Editing a minibinder against a polymerase beta nucleotidyltransferase domain

The target is a polymerase beta nucleotidyltransferase domain-containing protein from Bacillota.

Target sequence: MKYLANIVDAARKCDYIDKVVMFGSACGDRCRETSDIDLAVFGNQTKYKCLISKKYRAFLEQIYSFDNHNQAYDFLYFKTGDKDQGRIMEDIEKGEILYVR

Starting binder sequence: NEDDPSPEDLRLARYARRFAPSIRDLRDMRFLAQVFMASPKLSPFARRQFLLIAEDARRDGKLSDEEFDKLVRAIDAYAEGEDADDVYYRLKQ

Predicted structure:
Amino acid sequence: MKYLANIVDAARKCDYIDKVVMFGSACGDRCRETSDIDLAVFGNQTKYKCLISKKYRAFLEQIYSFDNHNQAYDFLYFKTGDKDQGRIMEDIEKGEILYVR
Amino acid sequence: NEDDPSPEDLRLARYARRFAPSIRDLRDMRFLAQVFMASPKLSPFARRQFLLIAEDARRDGKLSDEEFDKLVRAIDAYAEGEDADDVYYRLKQ
Repeated sequence: MKYLANIVDAARKCDYIDKVVMFGSACGDRCRETSDIDLAVFGNQTKYKCLISKKYRAFLEQIYSFDNHNQAYDFLYFKTGDKDQGRIMEDIEKGEILYVR
Repeated sequence: NEDDPSPEDLRLARYARRFAPSIRDLRDMRFLAQVFMASPKLSPFARRQFLLIAEDARRDGKLSDEEFDKLVRAIDAYAEGEDADDVYYRLKQ
């Protein structure tokens, strides 16, 4: 719960982020274990612009610094509205929406 | 000229230089790799910039030789056309 609340707070602060979805094995375990937390981030900027931005870096730093970089995360970024046909999108669609702007 | 860095290459190199002091271990290098692989095409110039930073991190004790070798294989796989997300997942562990 505390991990998820921090993720939501970080996402709310980042203007580029429209939605964050937790998926994969961590979805069922809710950060109780050492497994990676898989996050799909949907934003309004191109992937390159977002990833190099100070705003997105601040988002990542808030999340990683929550426990001094102990928890492993996997971040996938998608531009909102882009079509995505991969198998990973099926997993994301089954995930838990943590934040919507 | 094909050997000249593009404006995109120069922006990426500047970003990477500013990012480098923040590198502590493989996790930070995986993020930098993801930035480089967000470009639709990885130029030889960009590849060299990434690998110079990875080599410095290894020499500073922040990466093992095995972790460095993983990064080299990953960036080369992307340069040869492998999907960026597949390469990133492989670096994850």

All structures and binding changes described here are computational predictions, not experimental observations.

The first trial makes the binder edits F19L and D85K. The predicted complex appears less stable than that of the starting design, which remains the current lead. Neither binder can be placed reliably on the target, so contacts cannot explain the difference.

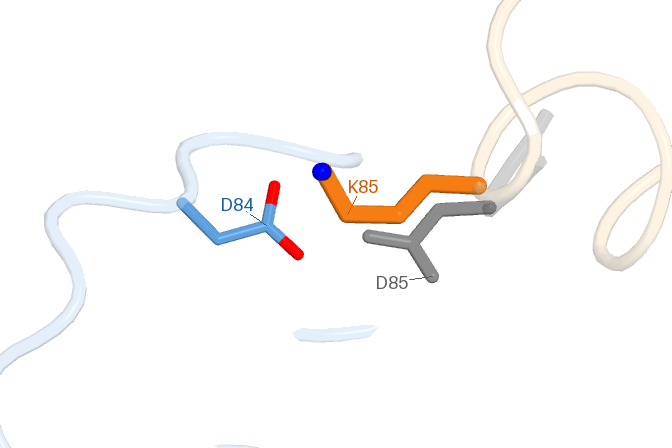
D85K near target D84, with the old binder laid onto the new pose, the old side chain gray, the new one orange and the target residue blue. Each close-up shows one of several predicted models, with close polar atoms joined by dashes; the text goes by what most predictions agree on, which may be fewer bonds.

Trial 2 combines S22E, R27Q and F31H. This variant is predicted to perform far better and becomes the current lead. The binder now has a defined position, with E22 in helix 1 forming a salt bridge to target R57. In helix 2, Q27 rests against target Y64 and A72 and hydrogen-bonds to the backbone of Q71 and Y73. Binder H31 nestles among target L51, Y56 and L60 and hydrogen-bonds to the L51 backbone, which a phenylalanine ring cannot do. These directional bonds may fix the orientation, though no edit can be credited alone.

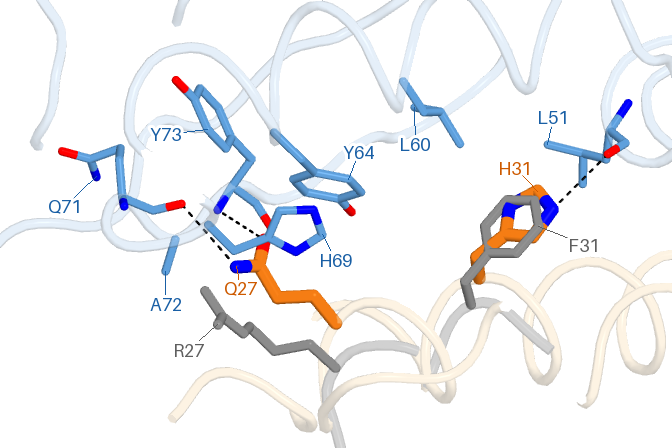
R27Q and F31H with target L51, L60, Y64, Q71 and Y73.

In trial 3, the binder bearing R24A and D85N is expected to engage far less tightly than the current lead. Binder loop residue R24 pairs with target E61 and hydrogen-bonds to H69, while alanine reaches neither. In binder helix 5, N85 touches target F78 but reduces a salt bridge with K47 to a hydrogen bond. Either lost charge pairing could contribute.

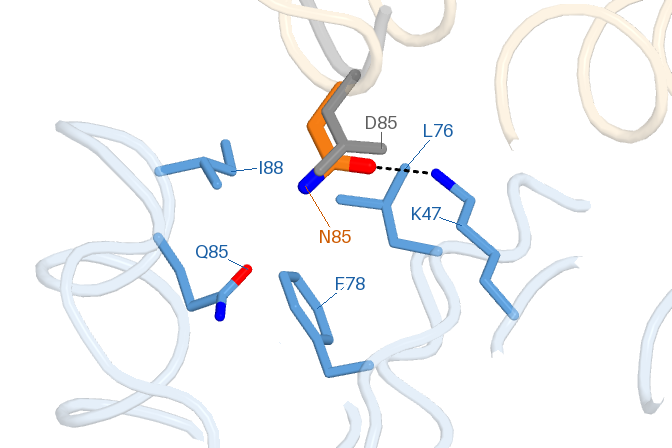
D85N with target K47, L76 and F78.

Trial 4 tests Y88Q, which is modelled as a severely compromised binder. Y88, in binder helix 5, lies across target D74, F75 and L76 and hydrogen-bonds to the F75 backbone. With glutamine, no reliable placement remains, suggesting that a flexible amide cannot replace the broad ring as an anchor.

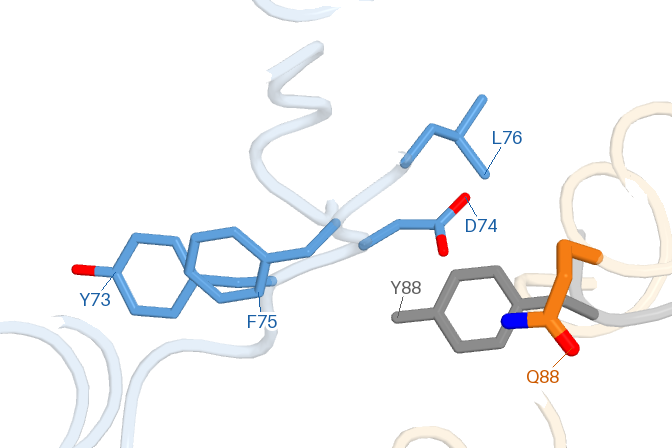
Y88Q with target Y73, D74, F75 and L76.

Carrying Y15F in trial 5, the computed complex appears less stable than that of the current lead. Both rings sit against target I52 from binder helix 1, so the contacts do not reveal why removing the hydroxyl hurts.

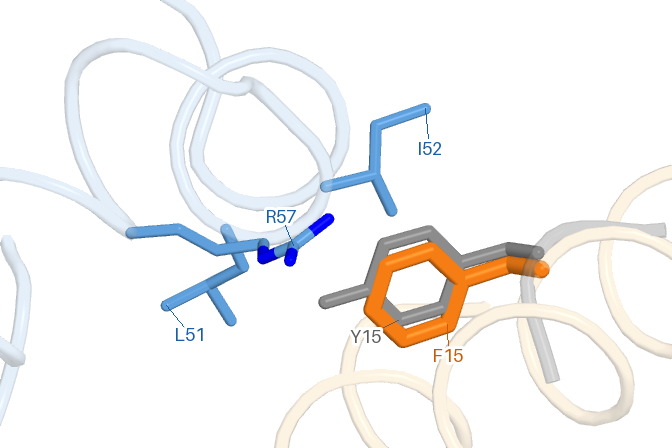
Y15F with target L51, I52 and R57.

Trial 6 brings together E22V, Y89Q and K92H, and the variant is predicted to perform far worse. In the current lead, E22 pairs with target R57, Y89 hydrogen-bonds to target D38 and touches I88, and K92 forms salt bridges with target D38 and D74. The variant has no dependable docking position. Losing complementary charges is a plausible cause, but the effects cannot be separated.

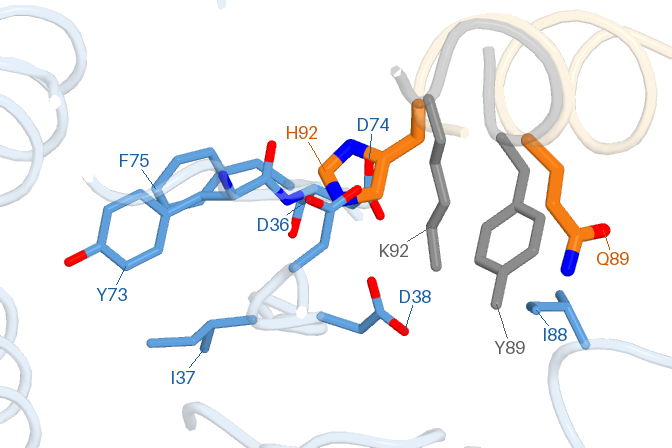
Y89Q and K92H, laid onto the earlier design's pose, with target D38, D74 and I88.

With F19W in trial 7, the binder is expected to hold the target far less tightly. Either ring, in helix 1, leans on target R57. However, the salt bridges from binder R24 to target E61 and from binder D28 to target R57 disappear, as does the bond from binder H31 to the target backbone. Although binder R30 gains a pairing with target D36, the larger ring seems to unsettle its neighbours.

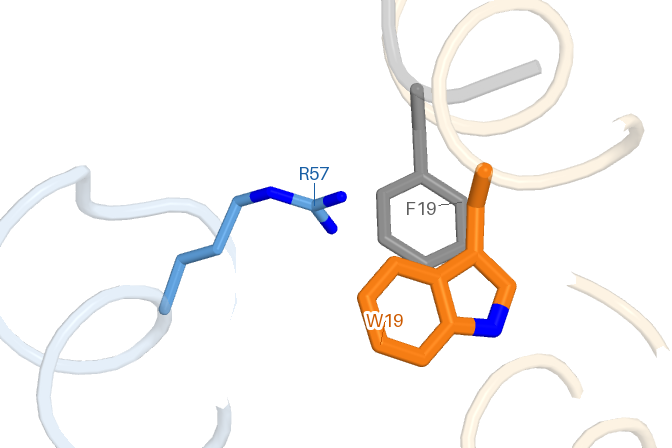
F19W beside target R57.

Trial 8 pairs Q27Y with R30K in helix 2, giving a weaker predicted binder. Y27 still lies against target Y64 and A72, and binder K30 keeps the salt bridge to target D74. Neither retains the old hydrogen bonds to the target backbone at Q71 or Y73, which suggests that packing and charge are only part of what this site rewards.

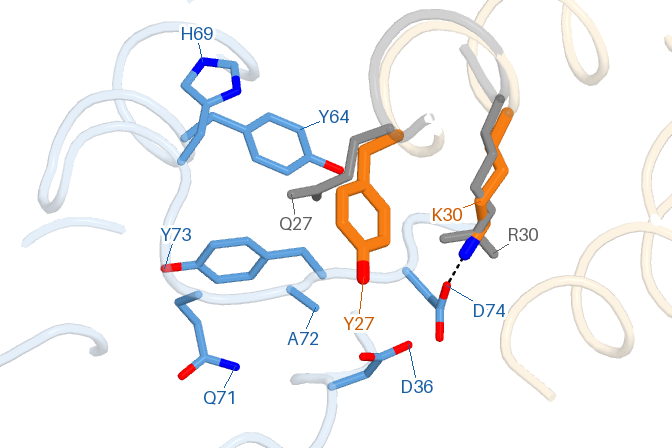
Q27Y and R30K with target Y64, Q71, A72, Y73 and D74.

Trial 9 introduces Y89R. The modelled complex appears more stable, and this design becomes the current lead. Tyrosine in helix 5 offers a hydrogen bond to target D38 and contact with I88, whereas arginine forms salt bridges with target D38 and D74 and lies along L76. A long, positive side chain probably suits this acidic patch. Elsewhere, binder V35 gains contact with target Y48, while binder R24 and Q27 shed some contacts.

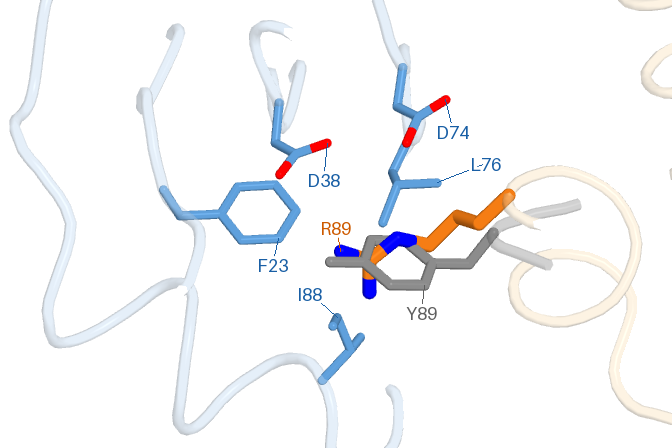
Y89R with target D38, D74, L76 and I88.

Trial 10 repeats Y88Q on the new lead, and the variant is predicted to perform far worse. Without the ring against target D74, F75 and L76, placement is again uncertain. Binder R89 apparently cannot compensate.

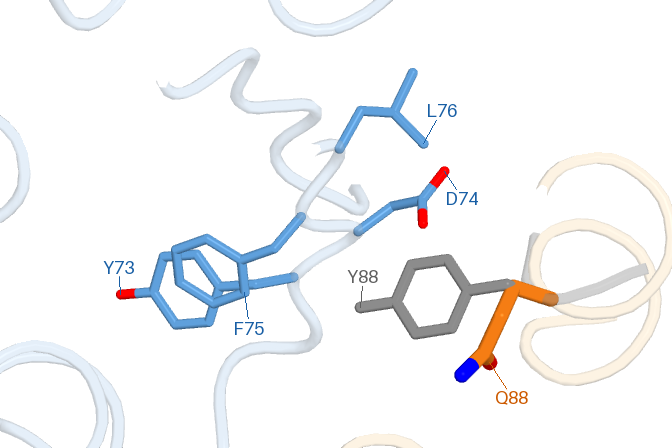
Y88Q beside target Y73 through L76.

The trial 11 binder bears R11W, H31M and Y88L, and its computed grip is far weaker than the current lead's. R11 only grazes target Y48, but binder H31 and Y88 each combine ring packing with a hydrogen bond to the target backbone. The variant finds no reliable position. Losing those rings may be why, though the bulky tryptophan could also contribute.

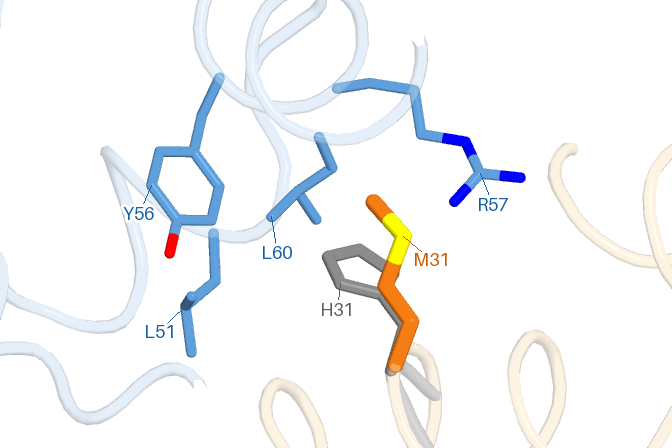
H31M, laid onto the earlier design's pose, with target L51, Y56, R57 and L60.

Trial 12 makes R11F and R89Y, yielding a badly compromised binder in the prediction. The reversal removes the charge that pairs with target D38 and D74, and the variant cannot be placed with confidence. Because the earlier lead docks with Y89, R11F probably contributes, even though R11 hardly meets target Y48.

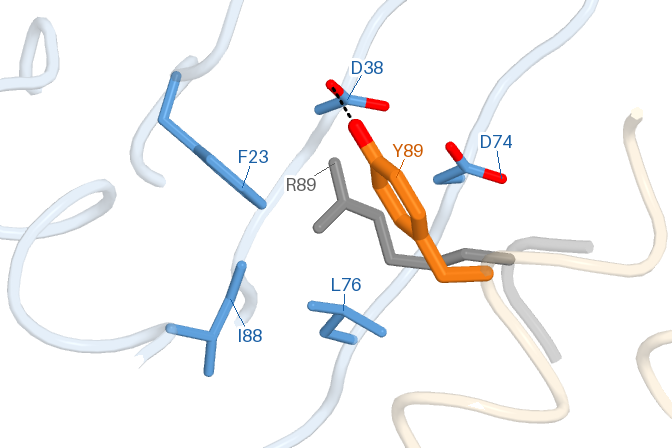
R89Y with target D38, D74, L76 and I88.

Carrying the loop edits S39Q and Q93N, the trial 13 complex is predicted to be more stable, and both edits pass into the current lead. Binder S39 has no lasting contact, while the longer glutamine reaches target Y48. Position 93 makes no lasting contact either way, so Q39 is the likelier contributor, although it is not tested alone.

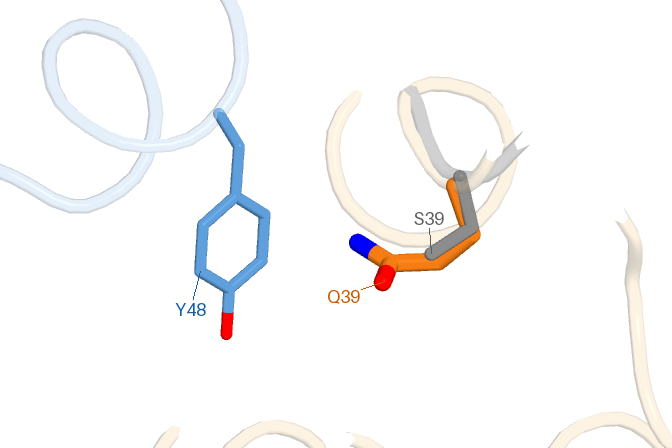
S39Q beside target Y48.

Trial 14 combines D25S, D86E and Y88Q, and the modelled variant performs far worse. Binder S25 gives up a faint touch on target H69, and binder E86 gains a salt bridge with target R87. Binder Q88 loses the tyrosine's hold on target D74 through L76, and neighbouring R89 also slips off target L76. Given its earlier results alone, Y88Q is the likely main cause.

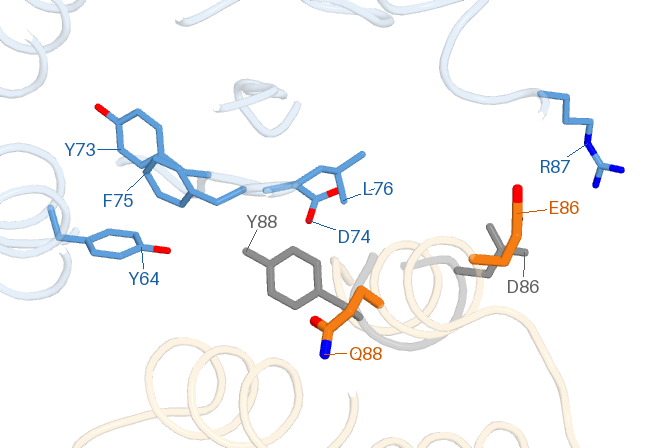
Y88Q and D86E with target D74, F75, L76 and R87.

In trial 15, the binder bearing V35P is expected to engage far less tightly. Valine fits against target Y48, L51 and I52. Proline loses Y48, and binder H31 lets go of target L51. Proline lacks the backbone hydrogen that helices use for bonding, so it may distort helix 2. Binder R18 also comes near the like-charged target K54.

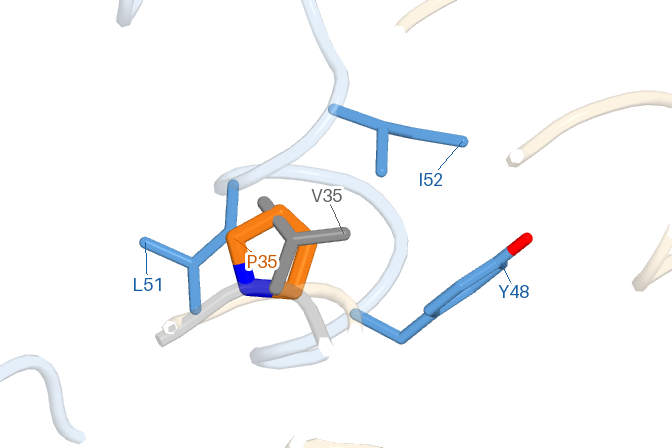
V35P with target Y48, L51 and I52.

Trial 16 tests D85V, which is computed to be a poorer binder than the current lead. Valine keeps the contact with target L76 but cannot form aspartate's salt bridge to K47, so the negative charge appears useful. Binder Q27 also loses a hydrogen bond to target H69.

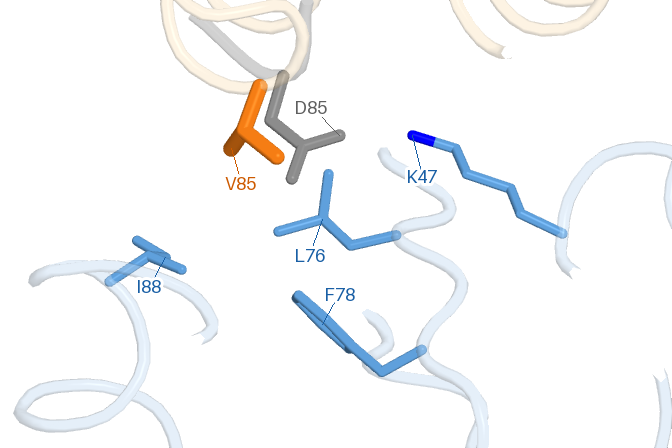
D85V with target K47, L76, F78 and I88.

With D86E alone in trial 17, the predicted complex appears about as stable as that of the current lead, which is kept. Neither acid makes lasting contact from this helix 5 position, and binder Q27 merely shifts its hydrogen bond from target H69 to Y64.

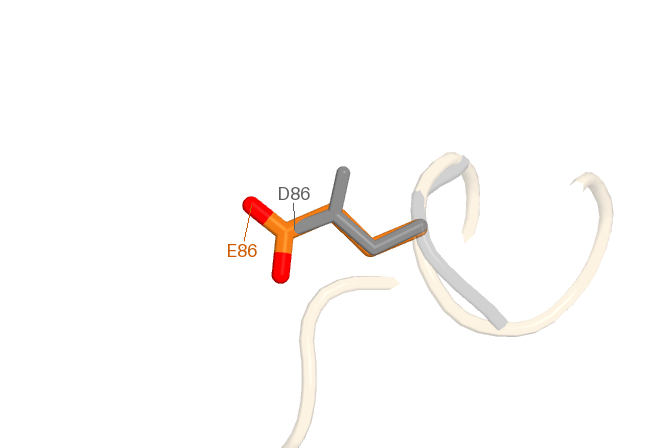
D86E, with no target residue close enough to be drawn.

Trial 18 makes R11D, E80R and D86E. The variant is predicted to perform about on par with the current lead and is not carried forward. Binder D11 turns a glancing contact with target Y48 into a hydrogen bond, while binder positions 80 and 86 stay out of contact. An added bond need not bring a net gain.

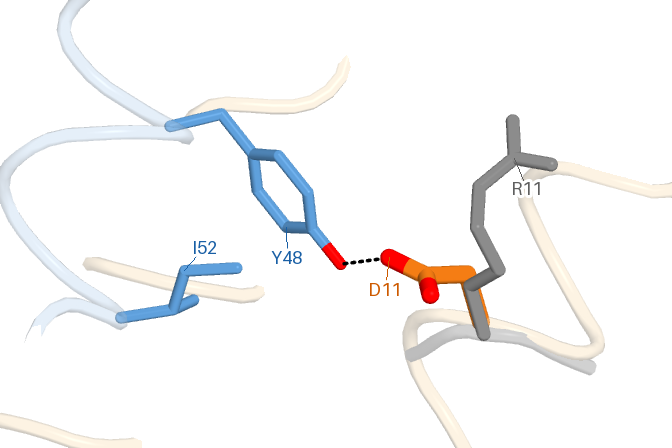
R11D with target Y48 and I52.

In trial 19, the binder bearing D28E, H31M and V35L is modelled as engaging far less tightly. E28 loses the salt bridge to target R57. Binder M31 touches target L60 and Y64 but gives up Y56 and L51, including the backbone hydrogen bond, and binder R24 parts from target E61. Binder L35 keeps valine's partners, so the other edits look more suspect, though none is isolated.

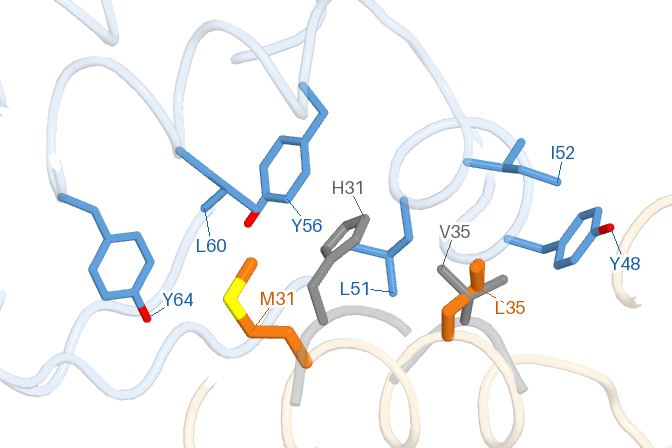
H31M and V35L with target Y48, L51, I52, Y56, L60 and Y64.

The best design overall is that of trial 13, carrying S22E, R27Q, F31H, S39Q, Y89R and Q93N. It is predicted to bind far better than the start, with a confidently modelled interface.

Final binder sequence: NEDDPSPEDLRLARYARRFAPEIRDLQDMRHLAQVFMAQPKLSPFARRQFLLIAEDARRDGKLSDEEFDKLVRAIDAYAEGEDADDVYRRLKN

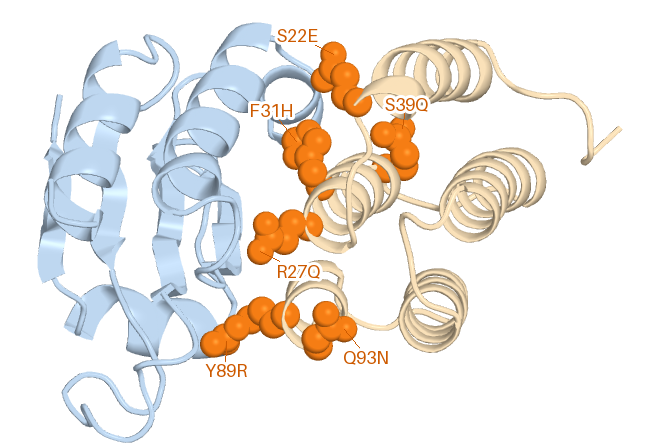
The final complex, with the target pale blue, the binder pale orange and side chains that differ from the start as orange spheres.

The predictions favor side chains that both pack against this target and hydrogen-bond to it. The clearest case is binder Y88 against target D74 through L76. Binder H31 at target L51 and binder Q27 at target Y64 and H69 fit the same pattern, though their evidence comes from combined edits. Binder Y15, V35 and Q39 cover the hydrophobic surface around target Y48, L51 and I52.

They also favor matched charges: basic binder residues at 30, 89 and 92 for the patch of target D36, D38 and D74, acidic ones at 22 and 28 for target R57, aspartate at 85 for target K47, and arginine at 24 for target E61. They argue against neutralizing these binder charges, replacing the Y88 ring, removing the Y15 hydroxyl, enlarging F19 to tryptophan, putting proline at 35 and, more tentatively, placing an aromatic ring at 11.